# Antibody Fv mutations at the GroES interface

The target is the bacterial co-chaperonin GroES.

Target sequence: MKVRPLGSRLLIKPITEEKRTEGGIVLPDTAKEKPMKAEVIAVGNIEDSDIEINVGDKVIFSKYSGTEIKIEDEDYIIIDLDDILAKIED

Starting Fv, numbered sequentially along each chain: VH: QVQLVESGPALVKPTQTLTLTCSFSGFSLSEIVLKDSWIRQPPGKALEWLALIKEDDKKSYSSSLKTRLTISKDTSKSQVVLTMTNMDPVDTATYYCARVYRPEDGDGRLKQLWGRGTLVTVSS VL: QPVLTQPPSASGTPGQRVTISCSGSSSIFRDTRVSWYQQVPGTAPKLLIYGNDKRASGVPDRFSGSKSATSASLAISGLQSEDEADYYCAARILGLGGAMVFGGGTKLTVL

The predicted pose of the binder on its target:
Amino acid sequence: MKVRPLGSRLLIKPITEEKRTEGGIVLPDTAKEKPMKAEVIAVGNIEDSDIEINVGDKVIFSKYSGTEIKIEDEDYIIIDLDDILAKIED
Amino acid sequence: QVQLVESGPALVKPTQTLTLTCSFSGFSLSEIVLKDSWIRQPPGKALEWLALIKEDDKKSYSSSLKTRLTISKDTSKSQVVLTMTNMDPVDTATYYCARVYRPEDGDGRLKQLWGRGTLVTVSS
Amino acid sequence: QPVLTQPPSASGTPGQRVTISCSGSSSIFRDTRVSWYQQVPGTAPKLLIYGNDKRASGVPDRFSGSKSATSASLAISGLQSEDEADYYCAARILGLGGAMVFGGGTKLTVL
């Protein structure tokens, strides 16, 4: 199943990072903050937008925005372009 | 013939709330509206963007003014409304509304139509 | 607040080509698409260019836009006396909820 966002929206997949304390202890899942990093999986009609975002870009997004959705047991978010806070550059 | 008309002109006193209405006419149902915006221009100065509202009611505001601004639309009246609280003499400007849309019989390119502007004067 | 910087003035003679620059920090320009507006004195602005280099409907092809990582340019070829106006660049700012910023404007004089 593939999802194509409509309008100036993106389909993003949150990037979940394992957090470790000094000393190598893995923090439990209940200590995790809501993910704020994601990879852009699909884009809507962004040719009319004023922002350059492409499939494969890594982004930081507003943690209270967008609509969470499961696709084949994987977590995704549909989010408006204007709720992207930054692009992550290598 | 497509047209945008701002309400006004207006004379307001400091601390009062400004309400401006932009009325749209002549747009066909087949023309796709992307966003409507408010922009102001103090006399002799540069354009300053204030707010926009998208077709799906998503709103954006100037970061410096967002606590004073509210944008809304009334589709039954073909209007977009801007409210700005706590007016000050420095807010004296010509206020414009503008619409970005895709014309029905265009070449697939966007068009932006602006109103003629309305003068808002804030003086004690 | 992010700033888009334009020269305050530019000039050219009829028939010539003139360019107007717009610059900003790389954090603004790398991730944004620039638009350009013309404002004849006493009138409302008119959209010329969006998406860095796309002409709005009805805009002659003697107007063109380009963009690099830190700057954008509006070019006007075949300059005409009616091109005398103020020109503004604008960009939407990533990370500010879709806020838009105009440059300070460039007054173009046709000699």
């Amino acid at each position: 199943m593939k999802v194509r966002p409509l309008g100036s929206r993106l389909l993003i997949k949150p990037i979940t990072e394992e957090k470790r304390t000094e000393g190598g202890i893995v923090l439990p899942d209940t200590a995790k903050e809501k993910p704020m990093k994601a990879e852009v999986i699909a884009v809507g009609n962004i040719e009319d937008s004023d922002i350059e975002i492409n499939v494969g870009d890594k982004v930081i997004f507003s943690k209270y925005s967008g609509t969470e959705i499961k696709i084949e047991d994987e977590d995704y978010i549909i989010i408006d372009l204007d709720d992207i806070l930054a692009k992550i550059e290598d | 013939q497509v047209q945008l008309v701002e309400s006004g002109p207006a004379l307001v006193k400091p601390t009062q709330t400004l309400t401006l209405t932009c009325s749209f006419s002549g747009f066909s149902l087949s023309e796709i509206v992307l966003k409507d915006s408010w922009i102001r221009q103090p006399p002799g100065k540069a354009l300053e963007w204030l707010a926009l509202i998208k077709e799906d009611d998503k709103k954006s505001y100037s970061s410096s003014l967002k606590t004073r601004l509210t944008i809304s639309k009334d589709t039954s009246k073909s209007q977009v409304v801007l409210t700005m609280t706590n007016m000050d003499p420095v807010d004296t400007a010509t206020y414009y509304c503008a619409r970005v849309y895709r014309p029905e019989d265009g070449d697939g390119r966007l068009k932006q139509l602006w109103g003629r502007g309305t003068l808002v004067t804030v003086s004690s | 607040q992010p700033v888009l910087t334009q020269p305050p003035s530019a000039s050219g003679t009829p028939g010539q080509r003139v360019t107007i620059s717009c610059s900003g920090s790389s954090s603004i320009f790398r991730d944004t698409r620039v638009s350009w507006y013309q404002q004849v004195p006493g009138t409302a602005p008119k959209l010329l260019i969006y998406g860095n280099d796309k002409r709005a409907s009805g805009v002659p092809d003697r107007f063109s836009g380009s963009k690099s990582a830190t700057s954008a340019s509006l070019a006007i070829s075949g300059l005409q006396s009616e091109d005398e106006a103020d020109y503004y660049c604008a960009a939407r700012i990533l990370g500010l909820g879709g806020a838009m910023v105009f440059g300070g404007g460039t007054k173009l004089t046709v000699l």

All structures and binding effects described here are computed, not measured.

## VL Thr32Ser

VL Thr32Ser is predicted to be advantageous, and this candidate becomes the parent. The CDR-L1 threonine hydrogen bonds to the backbone of target Asp50, whereas serine only grazes Asp50, Ile51 and Glu52. Nearby, VL Arg30 now packs against target Glu89, and VL Asp31 no longer lies close to that like charge. Removing a methyl group may let the loop settle more comfortably, outweighing the lost bond.

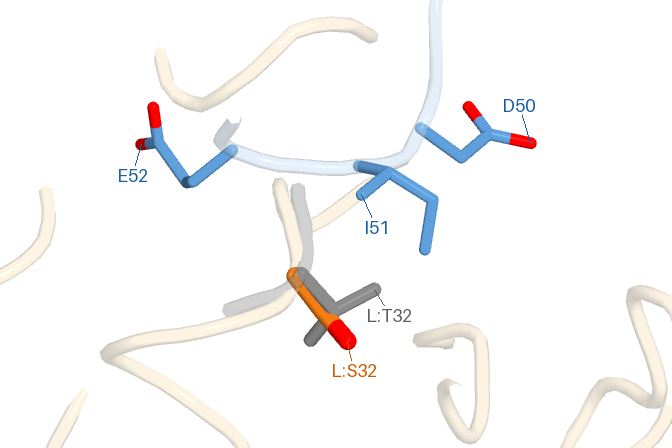
VL Thr32Ser beside target Asp50, Ile51 and Glu52, with the old side chain gray, the new one orange and the target blue. These views use one predicted model apiece and draw its polar contacts as dashes; some don't hold up in repeat predictions, and the text doesn't count them.

## VH Leu110Tyr and VL Phe29Leu/Arg33Tyr

VH Leu110Tyr with VL Phe29Leu/Arg33Tyr is computed to be highly unfavorable, so the parent is retained. The candidate cannot be placed reliably on GroES. In the parent, VH Leu110 rests against target Asp48, and VL Phe29 makes no consistent contact. VL Arg33 forms a salt bridge with target Glu52 and hydrogen bonds to the backbone of Ile46, Ser49 and Asp50. Removing its charge from this acidic loop plausibly contributes, although the mutations are not separated.

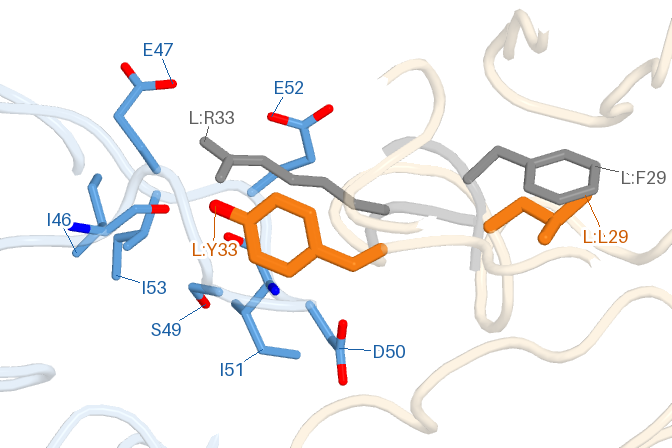
VL Arg33Tyr/Phe29Leu superposed on the parent's pose, near target Ile46, Glu47 and Ser49 to Ile53.

## VL Lys54Glu/Gly95Lys/Gly98Asn

VL Lys54Glu/Gly95Lys/Gly98Asn comes out far behind in the prediction and is discarded. No dependable binding mode emerges. The original residues make only glancing contact: VL Lys54 with target Glu47, VL Gly95 with Ile84 and Leu85, and VL Gly98 with Asp82. Glutamate could be repelled by Glu47, and replacing both glycines could alter CDR-L3, but such light contacts do not establish a cause.

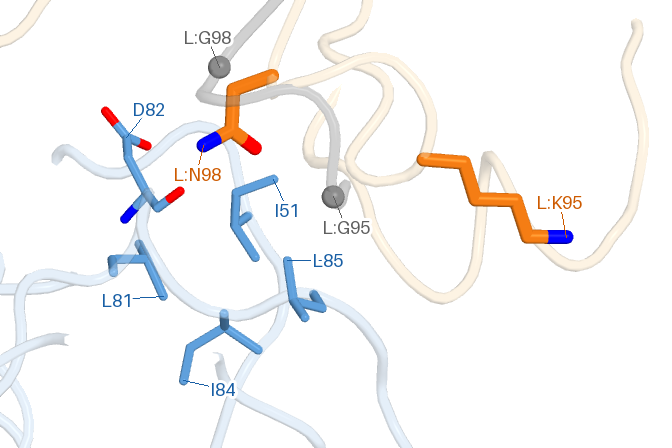
VL Gly95Lys/Gly98Asn overlaid on the parent's pose, with target Ile51, Leu81, Asp82, Ile84 and Leu85.

## VL Leu96Pro/Gly98Ser/Met100Arg

VL Leu96Pro/Gly98Ser/Met100Arg is predicted to strengthen binding and is carried forward. Where methionine had no stable contact, VL Arg100 forms salt bridges with target Asp50 and Asp82. VL Pro96 comes just within reach of target Leu85, and VL Ser98, like the glycine before it, brushes Asp82.

Elsewhere, VL Gly95 gains a backbone hydrogen bond with target Leu85, VL Ser32 bonds to the Asp50 backbone, and VL Arg92 packs against Asp82. Salt bridges from VH Lys35 to Asp50 and from VL Asp31 to Lys87 are lost, as is VL Leu94 packing on Ile84. A positive charge between the target's aspartates is an appealing explanation, but the gain belongs to the three CDR-L3 mutations together.

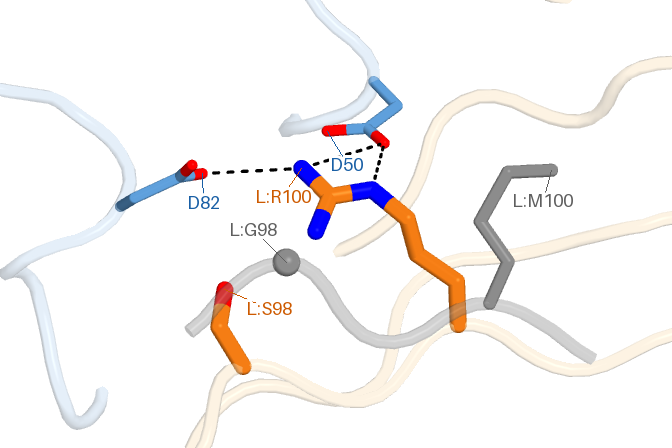
VL Met100Arg/Gly98Ser with target Asp50 and Asp82.

## VL Ser32Arg

VL Ser32Arg is predicted to be severely damaging, and serine is kept. The parent's serine hydrogen bonds to the backbone of target Asp50, while the arginine candidate has no credible placement. Although the neighboring target loop is acidic, this single mutation shows that added positive charge is not always favored. The position probably lies too close to the target backbone to accommodate a long side chain.

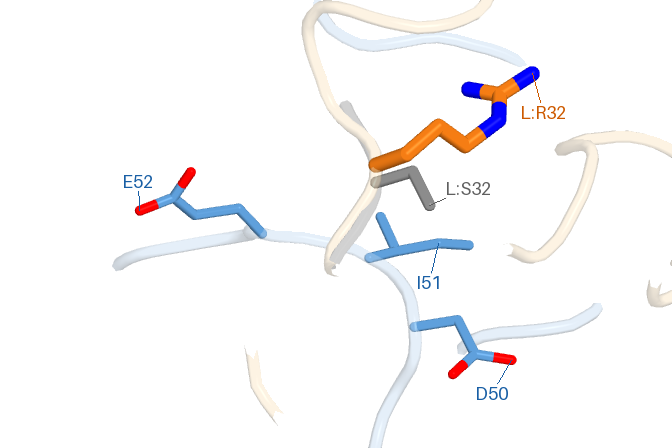
VL Ser32Arg next to target Asp50, Ile51 and Glu52.

## VH Asp56Asn/Gly106Glu and VL Arg30Lys

VH Asp56Asn/Gly106Glu with VL Arg30Lys comes out behind in the prediction and is not adopted. In CDR-H2, VH Asn56 trades a salt bridge with target Arg9 for packing, and removes a like charge near Asp80. VH position 106 stays out of contact, and VL Lys30 preserves the packing and salt bridge with target Glu89.

VL Asp31 regains its salt bridge with target Lys87 but again approaches Glu89. Hydrogen bonds from VL Ser32 to Asp50 and VL Asn52 to Glu52 disappear, along with VL Arg33 packing on Ile51. These mixed changes point to no single cause.

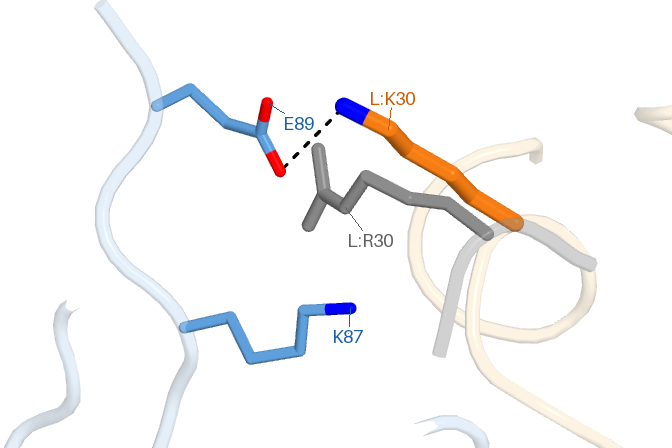
VL Arg30Lys with target Lys87 and Glu89.

## VH Ser60Glu/Leu110Lys and VL Ser32His

For VH Ser60Glu/Leu110Lys with VL Ser32His, predicted binding weakens sharply, and the parent stands. The candidate's position on GroES is uncertain. In the parent, VH Ser60 hydrogen bonds to target Asp82, VH Leu110 packs against Asp48, and VL Ser32 bonds to the Asp50 backbone. Glutamate would bring a like charge toward Asp82, and histidine may crowd the site that disfavors arginine. Any of the three mutations could contribute.

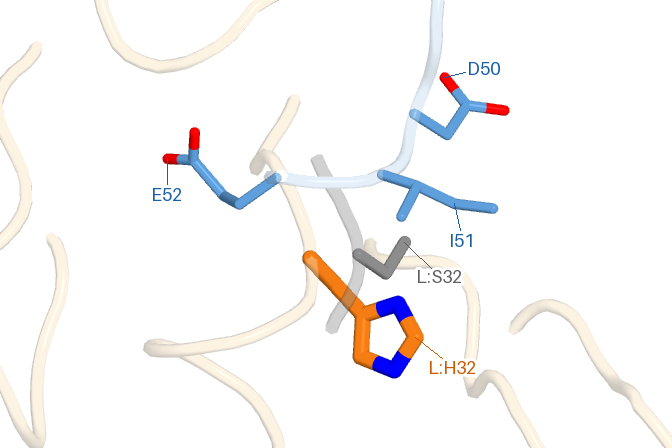
VL Ser32His alongside target Asp50, Ile51 and Glu52.

## VH Asp56Asn

VH Asp56Asn alone is predicted to be tolerated, with no clear gain, so the parent is unchanged. Aspartate pairs with target Arg9 but also sits near Asp80. Neutral asparagine gives up the salt bridge and hydrogen bonds to Asp80 instead, while VH Lys35 recovers its salt bridge with target Asp50. The lost attraction and relieved repulsion appear roughly to cancel.

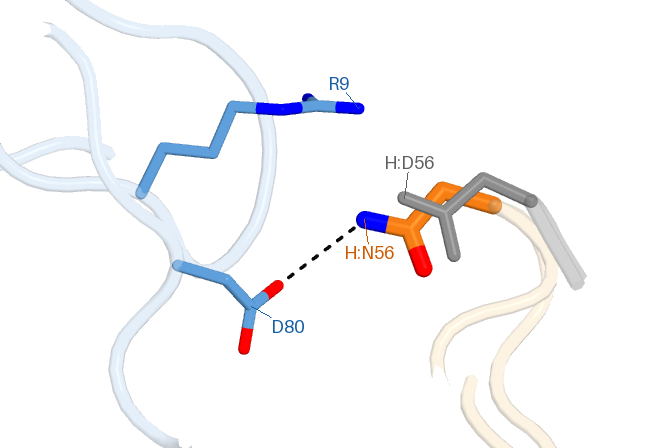
VH Asp56Asn with target Arg9 and Asp80.

## VH Arg102Tyr and VL Ser32Ala/Leu94Phe

VH Arg102Tyr with VL Ser32Ala/Leu94Phe is computed to be strongly unfavorable and is set aside. No convincing complex is obtained. Tyrosine cannot reproduce the salt bridge from VH Arg102 to target Asp48, and alanine lacks the hydroxyl of VL Ser32, which lies against Asp50. Phenylalanine may also be too bulky where VL Leu94 fits against target Ile51, Ala86 and Lys87. Their individual costs are unresolved.

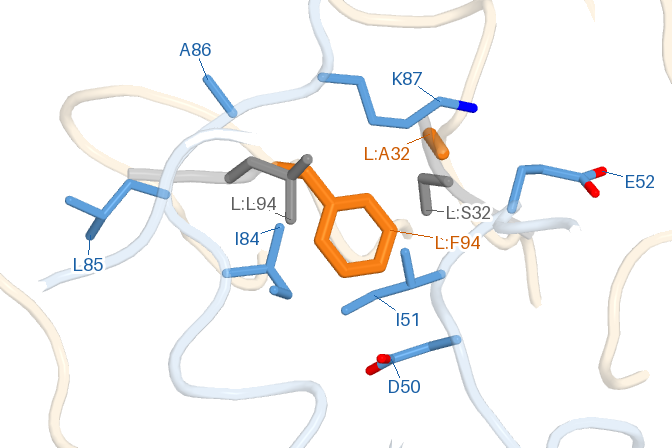
VL Leu94Phe/Ser32Ala placed on the parent's pose, with target Asp50 to Glu52 and Ile84 to Lys87.

## VH Asp56Asn and VL Ile28Asn/Arg30Lys

VH Asp56Asn with VL Ile28Asn/Arg30Lys comes out ahead in the prediction and becomes the parent. VH Asn56 packs against target Arg9 and hydrogen bonds to Asp80, replacing both the salt bridge and the repulsion. VL Lys30 keeps the salt bridge with target Glu89 but not the packing. VL position 28 has no consistent contact before or after.

VL Asp31 packs and pairs with target Lys87, though close to Glu89. The VL Ser32 bond to Asp50 is lost, as are interactions of VL Asn52 and VL Lys67 with target Glu52. VH Asp56Asn is neutral alone, and the same pairing with VL Arg30Lys falls behind when accompanied by VH Gly106Glu. VL Ile28Asn may therefore help indirectly, perhaps by shaping CDR-L1, but it is not tested alone.

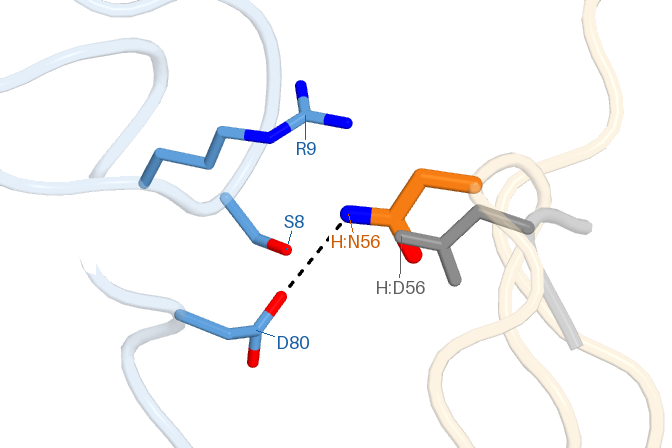
VH Asp56Asn near target Ser8, Arg9 and Asp80.

## VL Lys54Ser/Leu94Val/Arg100Asn

VL Lys54Ser/Leu94Val/Arg100Asn is predicted to weaken binding greatly and is dropped. The candidate finds no reliable orientation. In the parent, VL Lys54 hydrogen bonds to the backbone of target Glu47, VL Leu94 packs against Ile51 and Leu85 to Lys87, and VL Arg100 bridges Asp50 and Asp82. Each replacement is shorter, and two remove positive charge, so the loss probably reflects reduced reach and poorer charge complementarity.

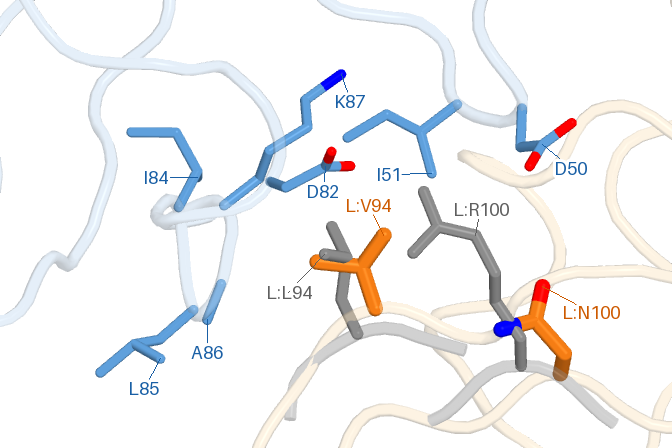
VL Leu94Val/Arg100Asn with target Asp50, Ile51, Asp82 and Ile84 to Lys87.

## VH Asn56Glu and VL Arg33Trp/Gly95Leu

VH Asn56Glu with VL Arg33Trp/Gly95Leu is computed to be unfavorable, and the parent is kept. VH Glu56 loses the hydrogen bond to target Asp80 and only skims Arg9. VL Trp33 packs broadly along the target loop and retains the backbone bond with Asp50, but loses the Glu52 salt bridge and the bonds to Ile46 and Ser49. VL Leu95 keeps its backbone bond with target Leu85 and adds packing on Leu85 and Ala86.

VH Arg102 switches its salt bridge from target Asp48 to Glu47, VH Leu110 gains packing on Glu47, and VH Glu55 pairs with Arg9. The added contacts apparently fail to compensate for the lost polar interactions.

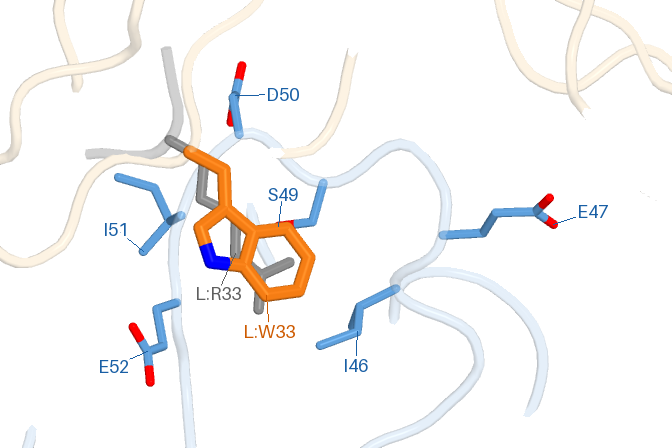
VL Arg33Trp against target Ile46, Glu47 and Ser49 to Glu52.

## VH Asp57Gly

VH Asp57Gly is computed to be neutral and is not retained. Although its CDR-H2 neighbors engage GroES, neither aspartate nor glycine makes a stable contact here, which probably explains why the side chain is dispensable.

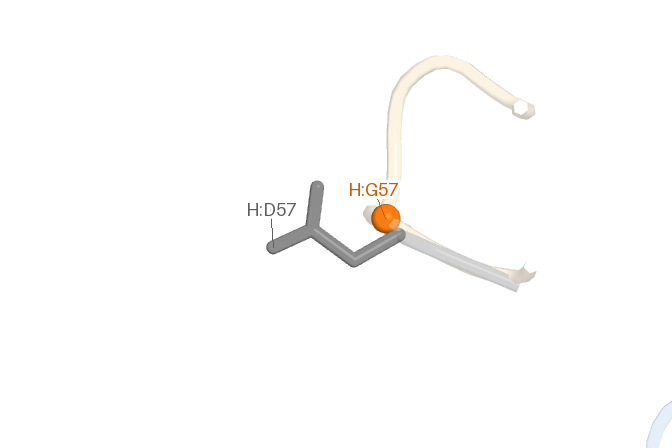
VH Asp57Gly, with no target residue near enough to be drawn.

## VH Glu31Asp/Pro103Ser/Gly106Glu

VH Glu31Asp/Pro103Ser/Gly106Glu comes out level in the prediction, leaving the parent in place. None of these CDR-H1 and CDR-H3 positions engages the target before or after mutation. The result also suggests that VH Gly106Glu is not inherently damaging, despite its presence in an earlier unfavorable candidate.

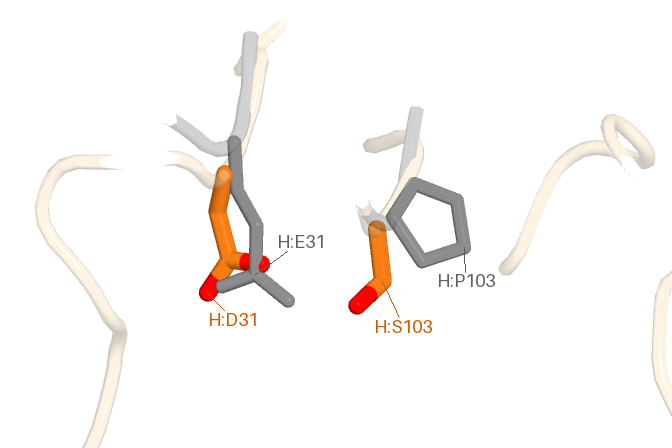
VH Glu31Asp/Pro103Ser, with no target residue in drawing range.

## VH Asp107Gly

Predicted binding is essentially unchanged by VH Asp107Gly, which is not carried forward. This CDR-H3 position has no consistent target contact in either form, and VH Lys54 gains packing against target Asp80 to no clear effect. Removing a negative charge outside the contact surface appears to offer little.

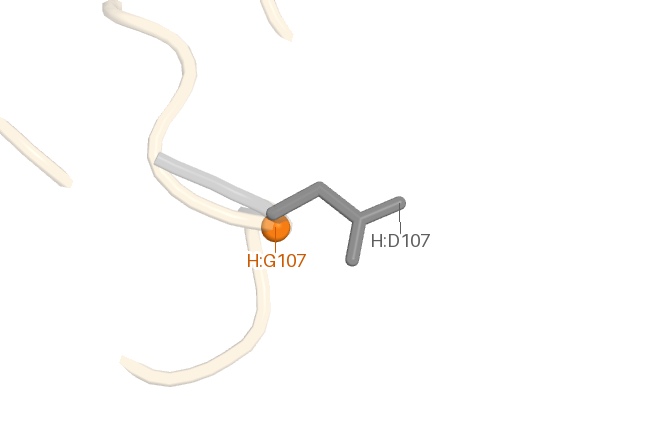
VH Asp107Gly, too far from the target for any of its residues to appear.

## VH Leu110Lys and VL Asn52Gln/Arg92Ser

VH Leu110Lys with VL Asn52Gln/Arg92Ser is predicted to be highly damaging and is rejected. The complex is no longer well defined. In the parent, VH Leu110 packs against target Asp48, and VL Asn52 lightly touches Glu52. VL Arg92 is far more involved: it forms salt bridges with target Asp50 and Asp82, packs against Ile51, and hydrogen bonds to the backbone of Leu81, Asp82 and Ile84. Serine could hardly sustain this network. However, VH Leu110Lys also occurs in another strongly unfavorable candidate and may share the cost.

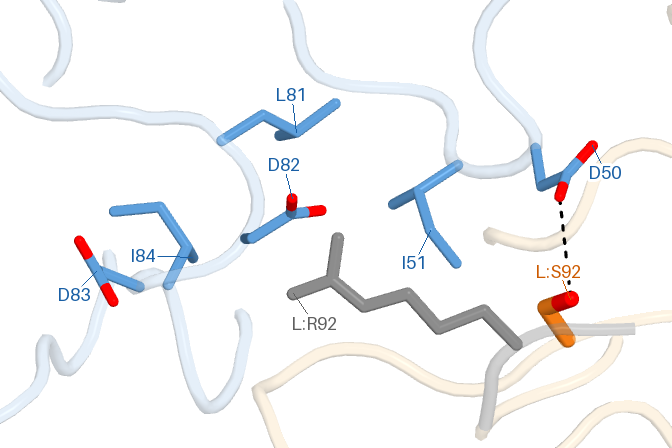
VL Arg92Ser with target Asp50, Ile51 and Leu81 to Ile84.

## VH Val33Thr/Asp57Gly/Asp105Ser

VH Val33Thr/Asp57Gly/Asp105Ser is predicted to be tolerated but offers no advantage, so the parent remains. Neither the old nor the new residues contact GroES consistently. Even removing two aspartates has little effect, suggesting that the location of a charge matters more than the Fv's net charge.

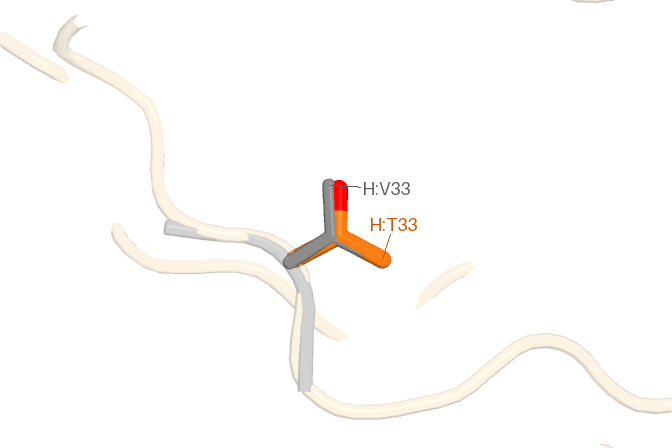
VH Val33Thr, with no target residue close enough to show.

## VH Ile32Asp/Val33Thr/Asp57Gly

VH Ile32Asp/Val33Thr/Asp57Gly finishes about even with the parent in the prediction and is not adopted. The mutations make CDR-H1 more polar and remove a CDR-H2 side chain, but all three positions remain clear of the target, consistent with the lack of effect.

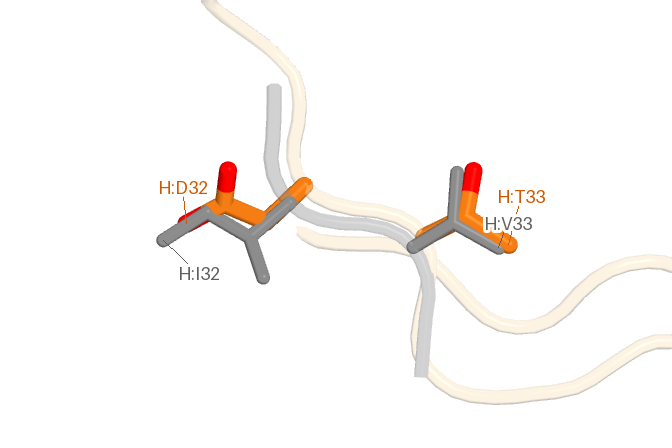
VH Ile32Asp/Val33Thr, with no target residue nearby to draw.

## The resulting Fv and what the predictions favor

The best design carries VH Asp56Asn and VL Ile28Asn/Arg30Lys/Thr32Ser/Leu96Pro/Gly98Ser/Met100Arg. It comes out far ahead of the starting Fv in the prediction, with moderate confidence in its modelled interface.

Final Fv: VH: QVQLVESGPALVKPTQTLTLTCSFSGFSLSEIVLKDSWIRQPPGKALEWLALIKENDKKSYSSSLKTRLTISKDTSKSQVVLTMTNMDPVDTATYYCARVYRPEDGDGRLKQLWGRGTLVTVSS VL: QPVLTQPPSASGTPGQRVTISCSGSSSNFKDSRVSWYQQVPGTAPKLLIYGNDKRASGVPDRFSGSKSATSASLAISGLQSEDEADYYCAARILGPGSARVFGGGTKLTVL

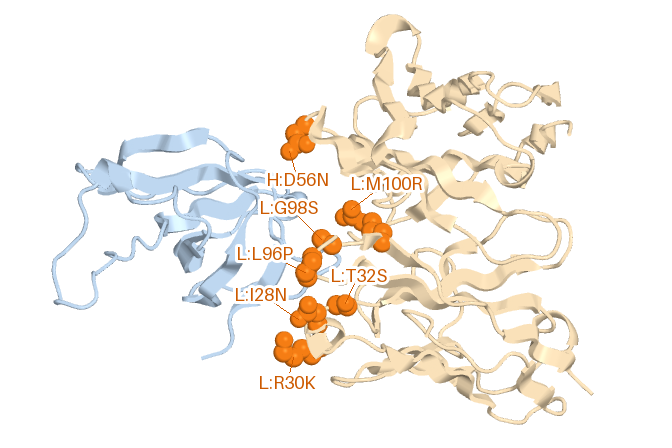
The final complex, with GroES pale blue, the Fv pale orange and side chains that differ from the start as orange spheres.

The predictions favor long, positively charged side chains placed directly against the acidic residues of GroES. VL Arg92 and VL Arg100 bridge target Asp50 and Asp82, while VL Arg33 pairs with Glu52 and bonds to the adjoining loop backbone. Around them, VH Arg102 meets target Asp48, VH Lys54 meets Asp80 and Asp82, VH Lys58 meets Asp83, and VL Lys30 meets Glu89.

Uncharged residues complete the modelled fit. VL Leu94 covers target Ile51 and the Leu85 to Lys87 strand, VL Gly95 bonds to that strand's backbone, and VH Leu34 and VH Leu110 pack against Asp48. Small polar side chains suit VL position 32, where serine is preferred to threonine, and VH position 60, beside target Asp82. Between target Arg9 and Asp80, VH position 56 accepts asparagine or aspartate.

The clearest thing to avoid is a long side chain such as arginine at VL position 32. Every candidate that replaces VL Arg33, Arg92, Arg100 or Leu94, or VH Arg102 or Leu110, also falls behind, though always with other mutations present. Changes confined to non-contacting VH positions bring no predicted benefit. The predictions thus favor preserving the arginine network and leucine packing, and adding positive charge only where it has both room and an acidic partner.